The site on this PIN domain nuclease from Brenneria poses a problem of mixed chemistry. Hydrophobic side chains lie exposed across several helices, bordered by charges, amides and open backbone, so a binder has to cover the greasy surface while leaving the polar groups with partners. Our candidate is a helical minibinder of 76 residues. Every structure and every change in binding here comes from a model's assessment of the predicted interface, and none from measurement.

Target sequence: MMYLLDTNIFLFLAYSSEHLTEEEKNIIQDAENELYFSAASIWEVAIKYALNKPDFNINPDALRKGLFDNGFKELAVKGEHSLNLLNFPESLSKDPFNRMLIAQANYENLSLLRRIIK

Starting binder: ERLKRIAKFFAELGFSDEEKELAKKSNKLYRKLNPEQKEIYSDILGKYIQKIFNGEIDARDAWKEAVKEFEEVINQ

The predicted pose of the binder on its target:
């Protein structure tokens, strides 16, 4: 199957991969799955990196290069993804990056692998 | 395996040597937990990971506070 992984999955991978759920681990481990990351996630990490160093210190360029090296595919943000936001209520999430990932996954028929954190 | 290779790459992205030692201690705790306790700890850690991401806490303090909060929850 084809999965778009949200930004939180990458944060868990960086800080402690042992805390991924068994479902998350199985999806990532299975070589038959195509794994995607969104350019919107790279944008989000870049914003946080620039604003919140040294507390948050995951370099977005290193992250992106490493994702490609580990077989992930990049999902670009298209105008169609932006327009698809209109089909989802903003009450779904106050996080604009998460809303974009939902719209992208829906438009591209990808399964969104998402970790909700309070 | 694929997950281990990916996890090794991610573990190298942003940790100081002190943060790596704290992560090792956290992982040793986690491995001893039953499935229900693992879920509780992971939920707490996820909250602190978000705080690091948002610049609300230092990563070194986050590990300590997550363990402290977890121990308070399981000892009630």
């Amino acid at each position: 199957m084809m999965y778009l992984l949200d930004t939180n999955i990458f944060l868990f991978l960086a800080y402690s991969s042992e805390h991924l759920t068994e479902e998350e681990k199985n999806i990532i481990q299975d070589a038959e799955n195509e794994l995607y990351f969104s350019a919107a996630s790279i944008w989000e990490v870049a914003i946080k990196y620039a604003l919140n160093k040294p507390d948050f210190n995951i370099n977005p360029d290193a992250l992106r290069k490493g994702l490609f090296d580990n077989g992930f595919k990049e999902l670009a943000v298209k105008g169609e993804h932006s327009l698809n936001l209109l089909n989802f209520p903003e009450s779904l999430s106050k996080d604009p990056f998460n809303r974009m990932l939902i719209a992208q996954a829906n438009y591209e028929n990808l399964s969104l692998l998402r970790r909700i954190i309070k | 395996e694929r997950l281990k290779r990916i996890a090794k790459f991610f573990a190298e992205l942003g940790f100081s040597d002190e943060e790596k030692e704290l992560a090792k201690k956290s992982n040793k705790l986690y491995r001893k937990l039953n499935p229900e306790q693992k879920e509780i700890y992971s939920d707490i850690l996820g909250k602190y990971i978000q705080k690091i991401f948002n610049g609300e806490i230092d990563a070194r303090d986050a590990w300590k506070e997550a363990v402290k909060e977890f121990e308070e929850v399981i000892n009630q």

The binder meets the target mainly through its first and third helices. Each step modifies the running best, initially this starting design.

The first step puts leucine in place of Ala11, in the binder's first helix, where the methyl group only grazes target Leu13 and Ala14. The modelled interface deteriorates sharply. The complex can no longer be placed reliably, so there are no new contacts to read, but the likely explanation is that this spot has little room for a larger side chain.

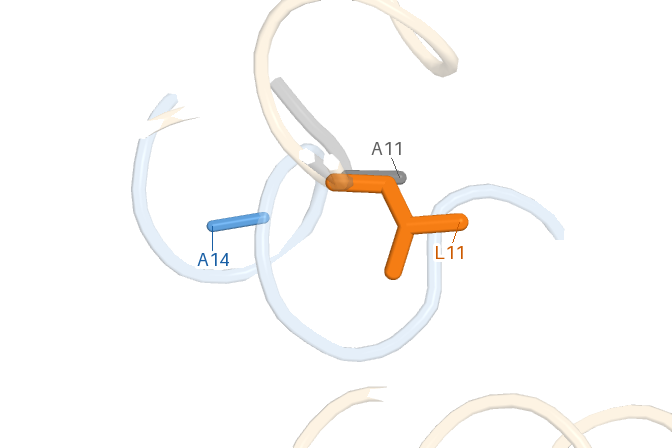
Leucine in place of Ala11 near target Ala14, with the old side chain gray, the new one orange and target residues blue. Only one of the repeated predictions is pictured each time, with dashes for its possible hydrogen bonds; the discussion ignores those that don't recur across predictions.

Next come valine in place of Leu13, which packs against target Ile58, Ala62 and Leu63, and aspartate in place of Lys47, which skims target Ile117. The pair comes out behind in the prediction. Valine keeps only Ala62, while the aspartate stays peripheral, near target Ile117 and Lys118. Lost hydrophobic reach is a plausible cause, though the two substitutions cannot be separated.

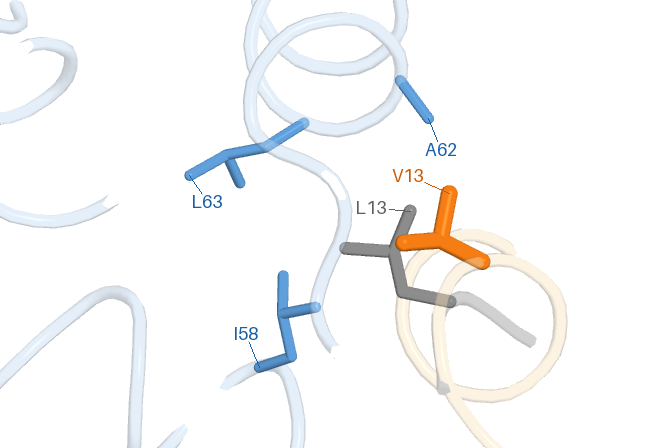
Valine in place of Leu13, with target Ile58, Ala62 and Leu63.

Phenylalanine in place of Gly46, which hardly meets target Phe12 and Ile117, arrives with asparagine in place of Asp58, whose charge lies near that of target Asp55. This variant is expected to be a weaker binder. The ring reaches target Asn8, Phe12, Arg115 and Ile117, and the asparagine removes the like-charge pairing, both apparently useful. Binder Leu3 loses its backbone hydrogen bond to target Gln29, but the contacts offer no clear explanation.

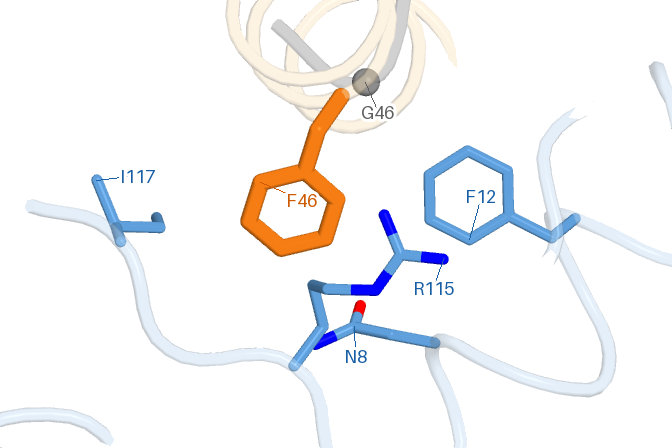
Phenylalanine in place of Gly46, with target Asn8, Phe12, Arg115 and Ile117.

Back in the first helix, we have isoleucine in place of Leu3 and leucine in place of Phe10. Leu3 lies against target Lys25, Ile28 and Gln29, and the binder's Phe10 sits among target Phe10, Leu13, Ala14, Leu63 and Leu67. The modelled interface deteriorates. Isoleucine keeps the same partners, but the new leucine falls short of Leu63 and Leu67, suggesting that it underfills the pocket.

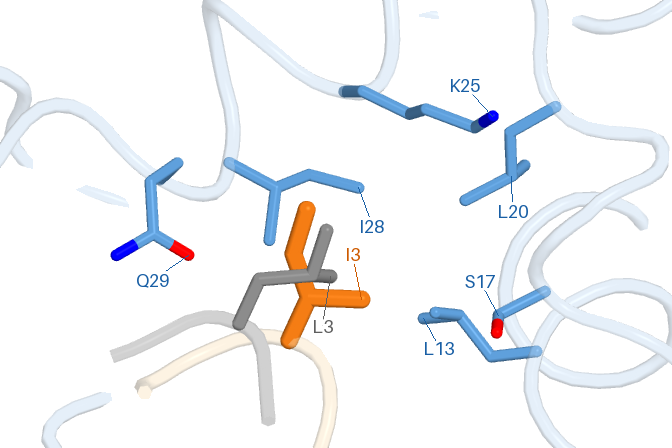
Isoleucine in place of Leu3, with target residues including Lys25, Ile28 and Gln29.

Tyrosine in place of Phe15 adds a hydroxyl to a binder loop residue that rests on target Ala14 and Tyr15. The prediction puts it behind the running best. The packing survives and a hydrogen bond forms to the backbone of target Tyr15, so the contacts do not account for the loss. Perhaps the bond fails to repay the cost of taking the hydroxyl out of water.

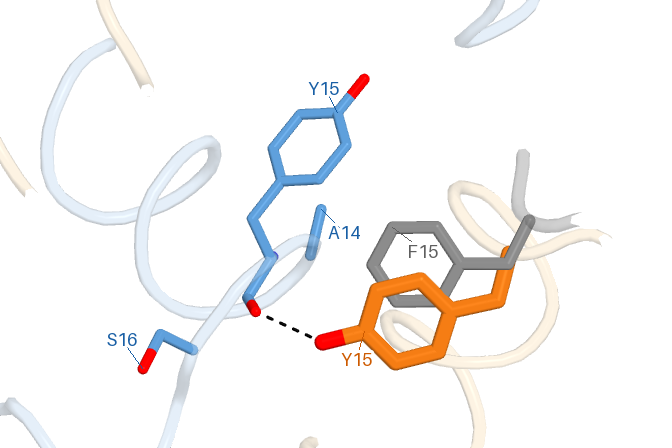
Tyrosine in place of Phe15, with target Ala14, Tyr15 and Ser16.

The following step combines leucine in place of Phe15, at that same loop position, with tyrosine in place of Ile52, which packs on target Tyr15 and Phe56. Predicted binding is far weaker. No trustworthy arrangement of the chains emerges. A tyrosine might crowd the two target rings, but either substitution could be responsible.

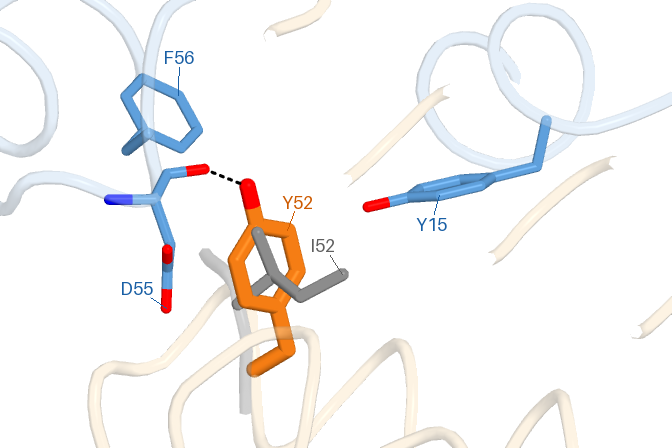
Tyrosine in place of Ile52, with target Tyr15, Asp55 and Phe56.

Serine in place of Gln50 shortens a third-helix residue that hydrogen bonds to target Asn8 and leans on Ile117. The design comes out behind in the prediction. Serine loses the bond and scarcely reaches Ile117, so polarity alone seems insufficient without the length to deliver it.

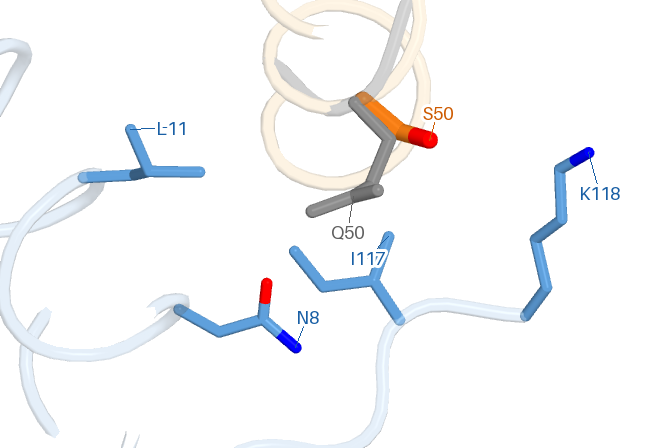
Serine in place of Gln50, with target Asn8, Leu11, Ile117 and Lys118.

Now consider methionine in place of Leu45, which contacts target His19, and phenylalanine in place of Trp63, which contacts target Tyr15. The modelled interface improves, and this becomes the running best. Methionine touches target Ser16 as well as His19. The smaller ring at position 63 only brushes Tyr15, while binder Ala59 now packs against it. A flexible chain and reduced bulk may let the helices settle more comfortably, though the credit belongs to the pair.

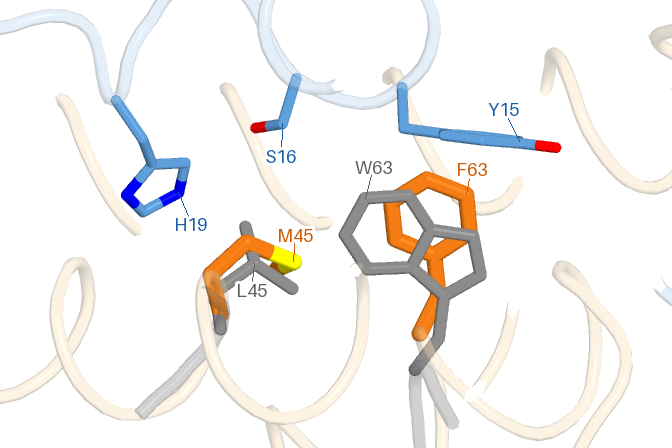
Methionine in place of Leu45 and phenylalanine in place of Trp63, with target Tyr15, Ser16 and His19.

On that background come isoleucine in place of Asn27, which lies against target Glu18, and glutamate in place of Lys47, at the fringe near target Ile117. We get a weaker predicted binder. Both new residues keep the old neighbours, leaving the cause unclear. A hydrocarbon may suit Glu18 poorly, although both attempts to make position 47 acidic have also accompanied a loss.

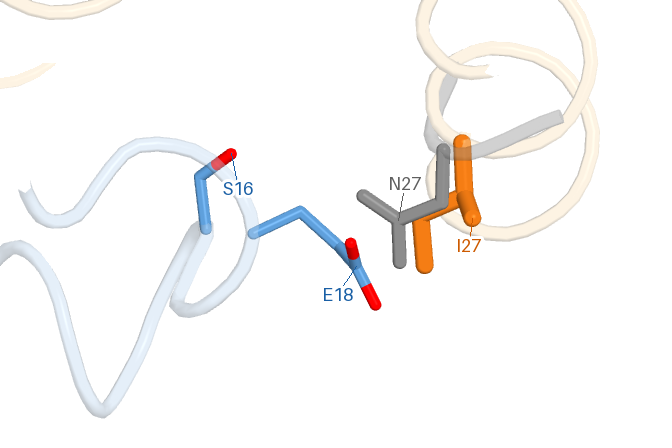
Isoleucine in place of Asn27, with target Ser16 and Glu18.

Asparagine in place of Phe9 exchanges a ring lying over target Gly66 for a small amide. The design falls far behind in the prediction. Asparagine hydrogen bonds to target Asn70 but leaves Gly66, and binder Phe10 picks up that glycine while losing target Phe10. Glycine exposes a flat patch of helix, which an aromatic face probably covers much better.

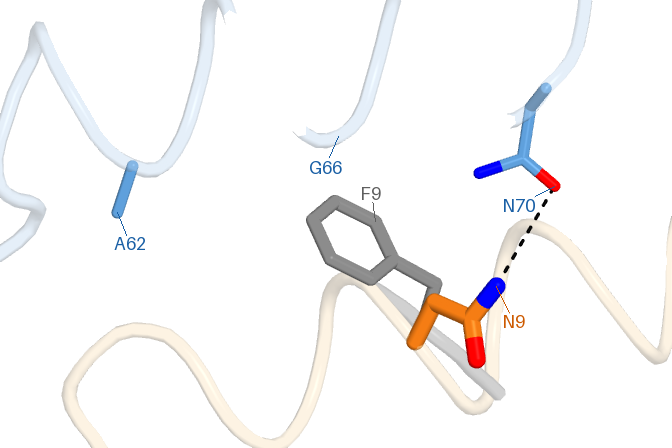
Asparagine in place of Phe9, with target Ala62, Gly66 and Asn70.

Then we have asparagine in place of Phe15, beside target Ala14 and Tyr15, and glutamine in place of Ala59, also against target Tyr15. This combination is expected to be a stronger binder and is carried forward. The asparagine gives up the ring's packing and hydrogen bonds to the backbone of Ala14, while the glutamine packs on Tyr15. A compact polar group may suit this loop, with the longer glutamine covering the target ring, but neither is tested alone.

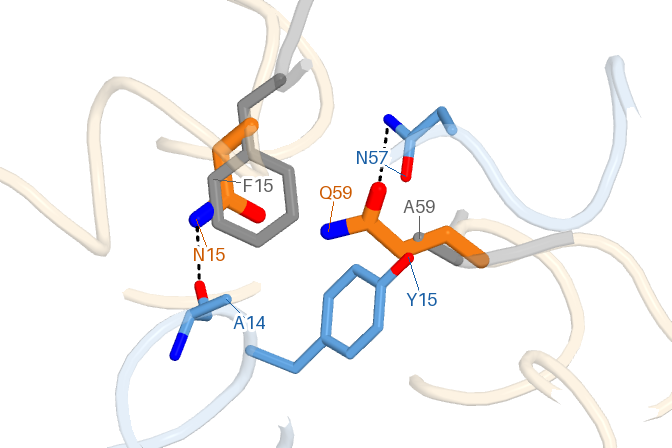
Glutamine in place of Ala59 and asparagine in place of Phe15, with target Ala14, Tyr15 and Asn57.

Isoleucine in place of Leu3, against target Lys25, Ile28 and Gln29, returns alongside tyrosine in place of Phe9, over target Gly66. The modelled interface deteriorates. Isoleucine adds target Leu13 and Leu20, and tyrosine keeps Gly66 while bonding to the backbone of target Ala62. However, binder Arg2 loses contacts with target Gln29, Asp30 and Ala31, so the local gains may come at the price of unsettling the start of the helix.

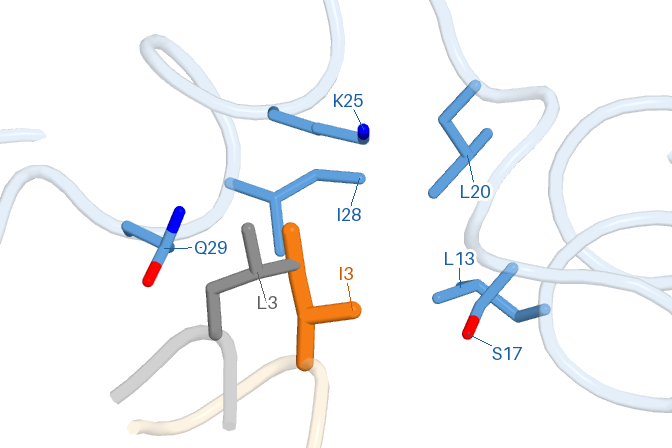
Isoleucine in place of Leu3, with target Leu13, Leu20, Lys25, Ile28 and Gln29.

The next step has alanine in place of Arg2 and leucine in place of Phe53. The arginine packs on target Gln29, Ala31 and Leu35 and hydrogen bonds to the backbone of Asp30 and Asn33. The phenylalanine nestles among target Leu11, Glu44, Val45, Lys48 and Phe56, its backbone bonding to Asn52. The variant is expected to be a much weaker binder. The model finds no convincing complex, presumably because well-connected residues are trimmed at both ends of the interface.

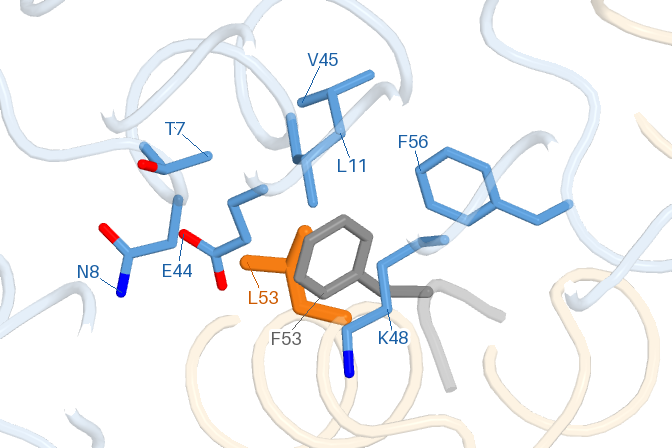
Leucine in place of Phe53, with target residues including Leu11, Glu44, Val45, Lys48 and Phe56.

Tryptophan in place of Phe10 enlarges the ring in the pocket that runs from target Phe10 to Leu63 and Leu67. With it comes leucine in place of Ile49, which packs on target Leu11, Phe12 and Tyr15. The prediction leaves this pair far behind. Again the binder has no reliable placement. Both residues remain hydrophobic, which points toward shape as the problem, at one site or both.

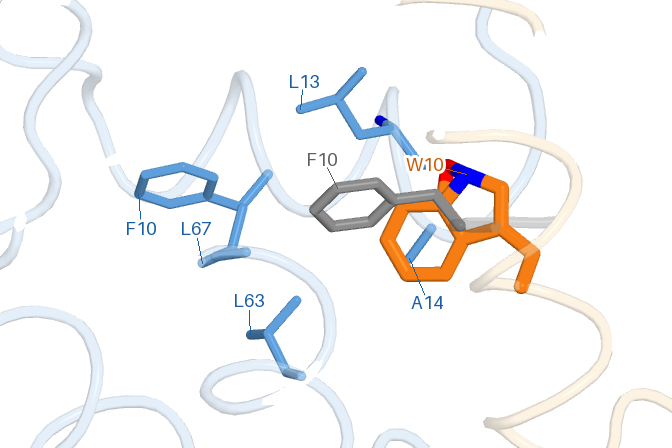
Tryptophan in place of Phe10, with target Phe10, Leu13, Ala14, Leu63 and Leu67.

Leucine in place of Phe9, over target Gly66, is paired with leucine in place of Arg31, which forms a salt bridge with target Glu18. The modelled interface deteriorates badly. Leu9 still touches the glycine, but Leu31 has no charge and barely reaches Glu18, and packing around target Gln29 thins. Losing the flat ring and losing the ion pair could both contribute.

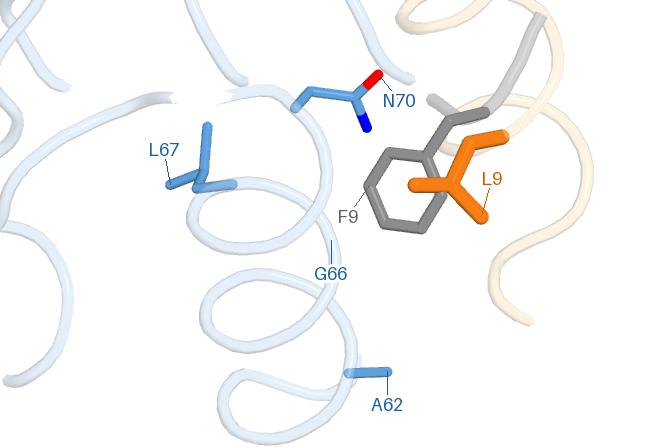
Leucine in place of Phe9, with target Ala62, Gly66, Leu67 and Asn70.

At the binder's amino terminus, serine in place of Glu1 changes a residue that rests against target Gln29. It comes out ahead in the prediction and joins the running best. Serine makes a hydrogen bond to Gln29, so a small neutral partner appears to suit that amide better than a long acidic one.

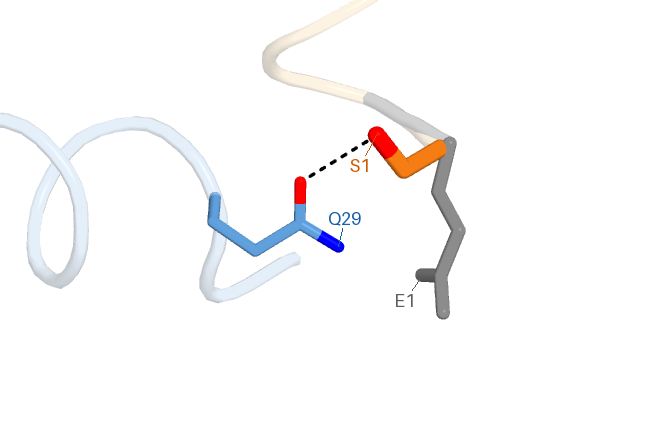
Serine in place of Glu1, with target Gln29.

Aspartate in place of Gly14 adds a side chain where the binder's backbone hydrogen bonds to target Asn57. A weaker binder is predicted. The aspartate packs on Asn57 without that bond, while binder Leu13 loses target Ile58 and binder Asn15 loses its bond to Ala14. Glycine probably allows a close approach or a tight turn at the end of the helix.

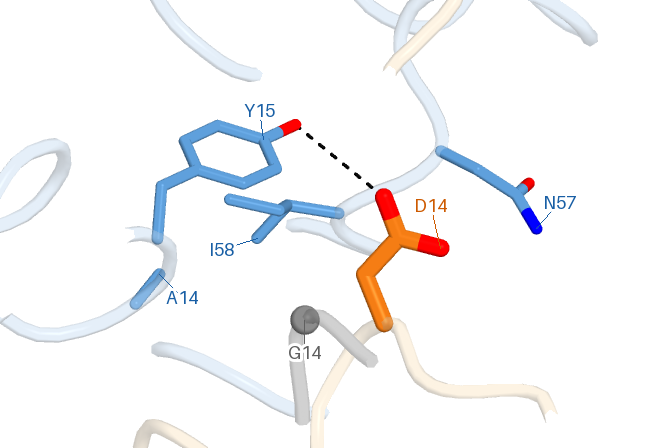
Aspartate in place of Gly14, with target Ala14, Tyr15, Asn57 and Ile58.

Valine in place of Arg2, the residue engaging the target from Gln29 to Leu35, comes with valine in place of Ile57, which only skims target Asp55. The design lands far behind in the prediction. Val57 is just as marginal, but Val2 merely grazes target Ile28, and binder Ser1 and Leu3 both lose their bonds to Gln29. The arginine is the likelier cause, since valine has neither its reach nor its side-chain hydrogen bond donors.

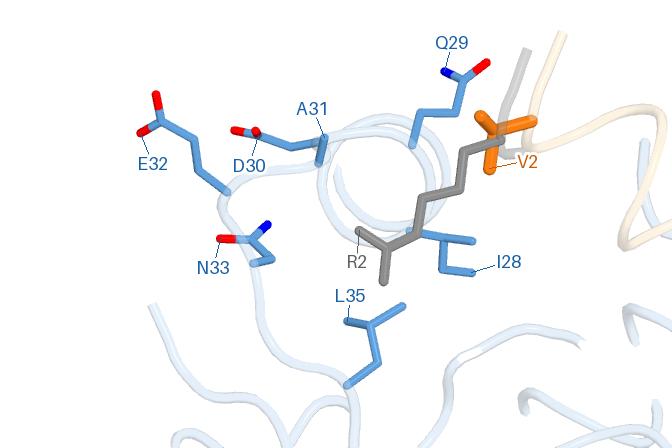
Valine in place of Arg2, with target residues including Ile28, Gln29, Asp30, Asn33 and Leu35.

Tryptophan in place of Phe10, in the same hydrophobic pocket, appears again with valine in place of Ile52, which lies on target Tyr15 and Phe56. The modelled interface deteriorates severely. Tryptophan keeps the phenylalanine's partners, but valine loses Tyr15, and binder Arg2 lets go of target Gln29 and Asp30. The bigger ring may displace the first helix, which would fit both tryptophan variants, though each carries a second substitution.

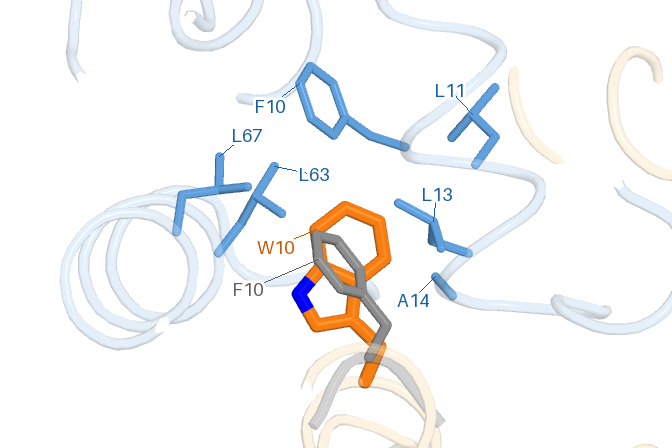
Tryptophan in place of Phe10, with target Phe10, Leu11, Leu13, Ala14, Leu63 and Leu67.

The best design overall carries Ser1, Asn15, Met45, Gln59 and Phe63. Its interface is confidently modelled, and it is expected to be a much stronger binder than the start.

Final binder: SRLKRIAKFFAELGNSDEEKELAKKSNKLYRKLNPEQKEIYSDIMGKYIQKIFNGEIDQRDAFKEAVKEFEEVINQ

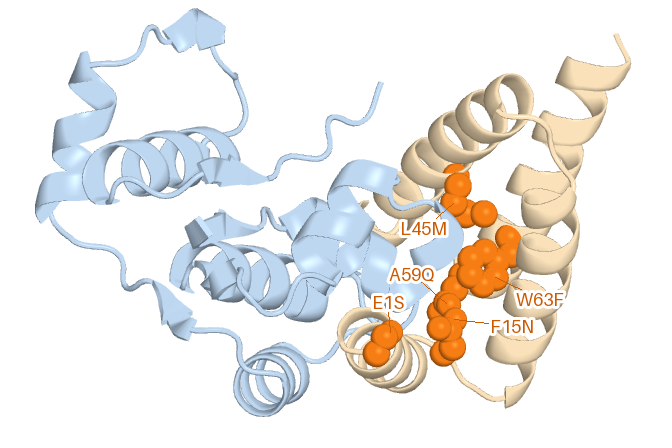
The whole final complex, with the target pale blue, the binder pale orange and the side chains that differ from the start as orange spheres.

For this target, the predictions favor a closely fitted hydrophobic core. On the binder's first helix, that means a flat ring at position 9 over target Gly66, phenylalanine at 10 in the pocket lined by target Leu63 and Leu67, and leucine at 13 reaching target Ile58. On the third, binder Ile49, Ile52 and Phe53 cover the surface around target Leu11, Tyr15 and Phe56. Much of this evidence comes from paired substitutions, so individual preferences remain tentative.

Around that core, the model prefers polar groups of suitable length: binder Ser1 at target Gln29, Arg2 on the neighbouring backbone, Arg31 at Glu18 and Gln50 at Asn8. Near target Tyr15 and His19, it favors binder Met45 with Phe63, and Asn15 with Gln59. Avoid bulk at binder positions 11 and 14, resizing Phe10, shortening Arg2 or Gln50, and trading the ring at position 9 for a hydrogen bond.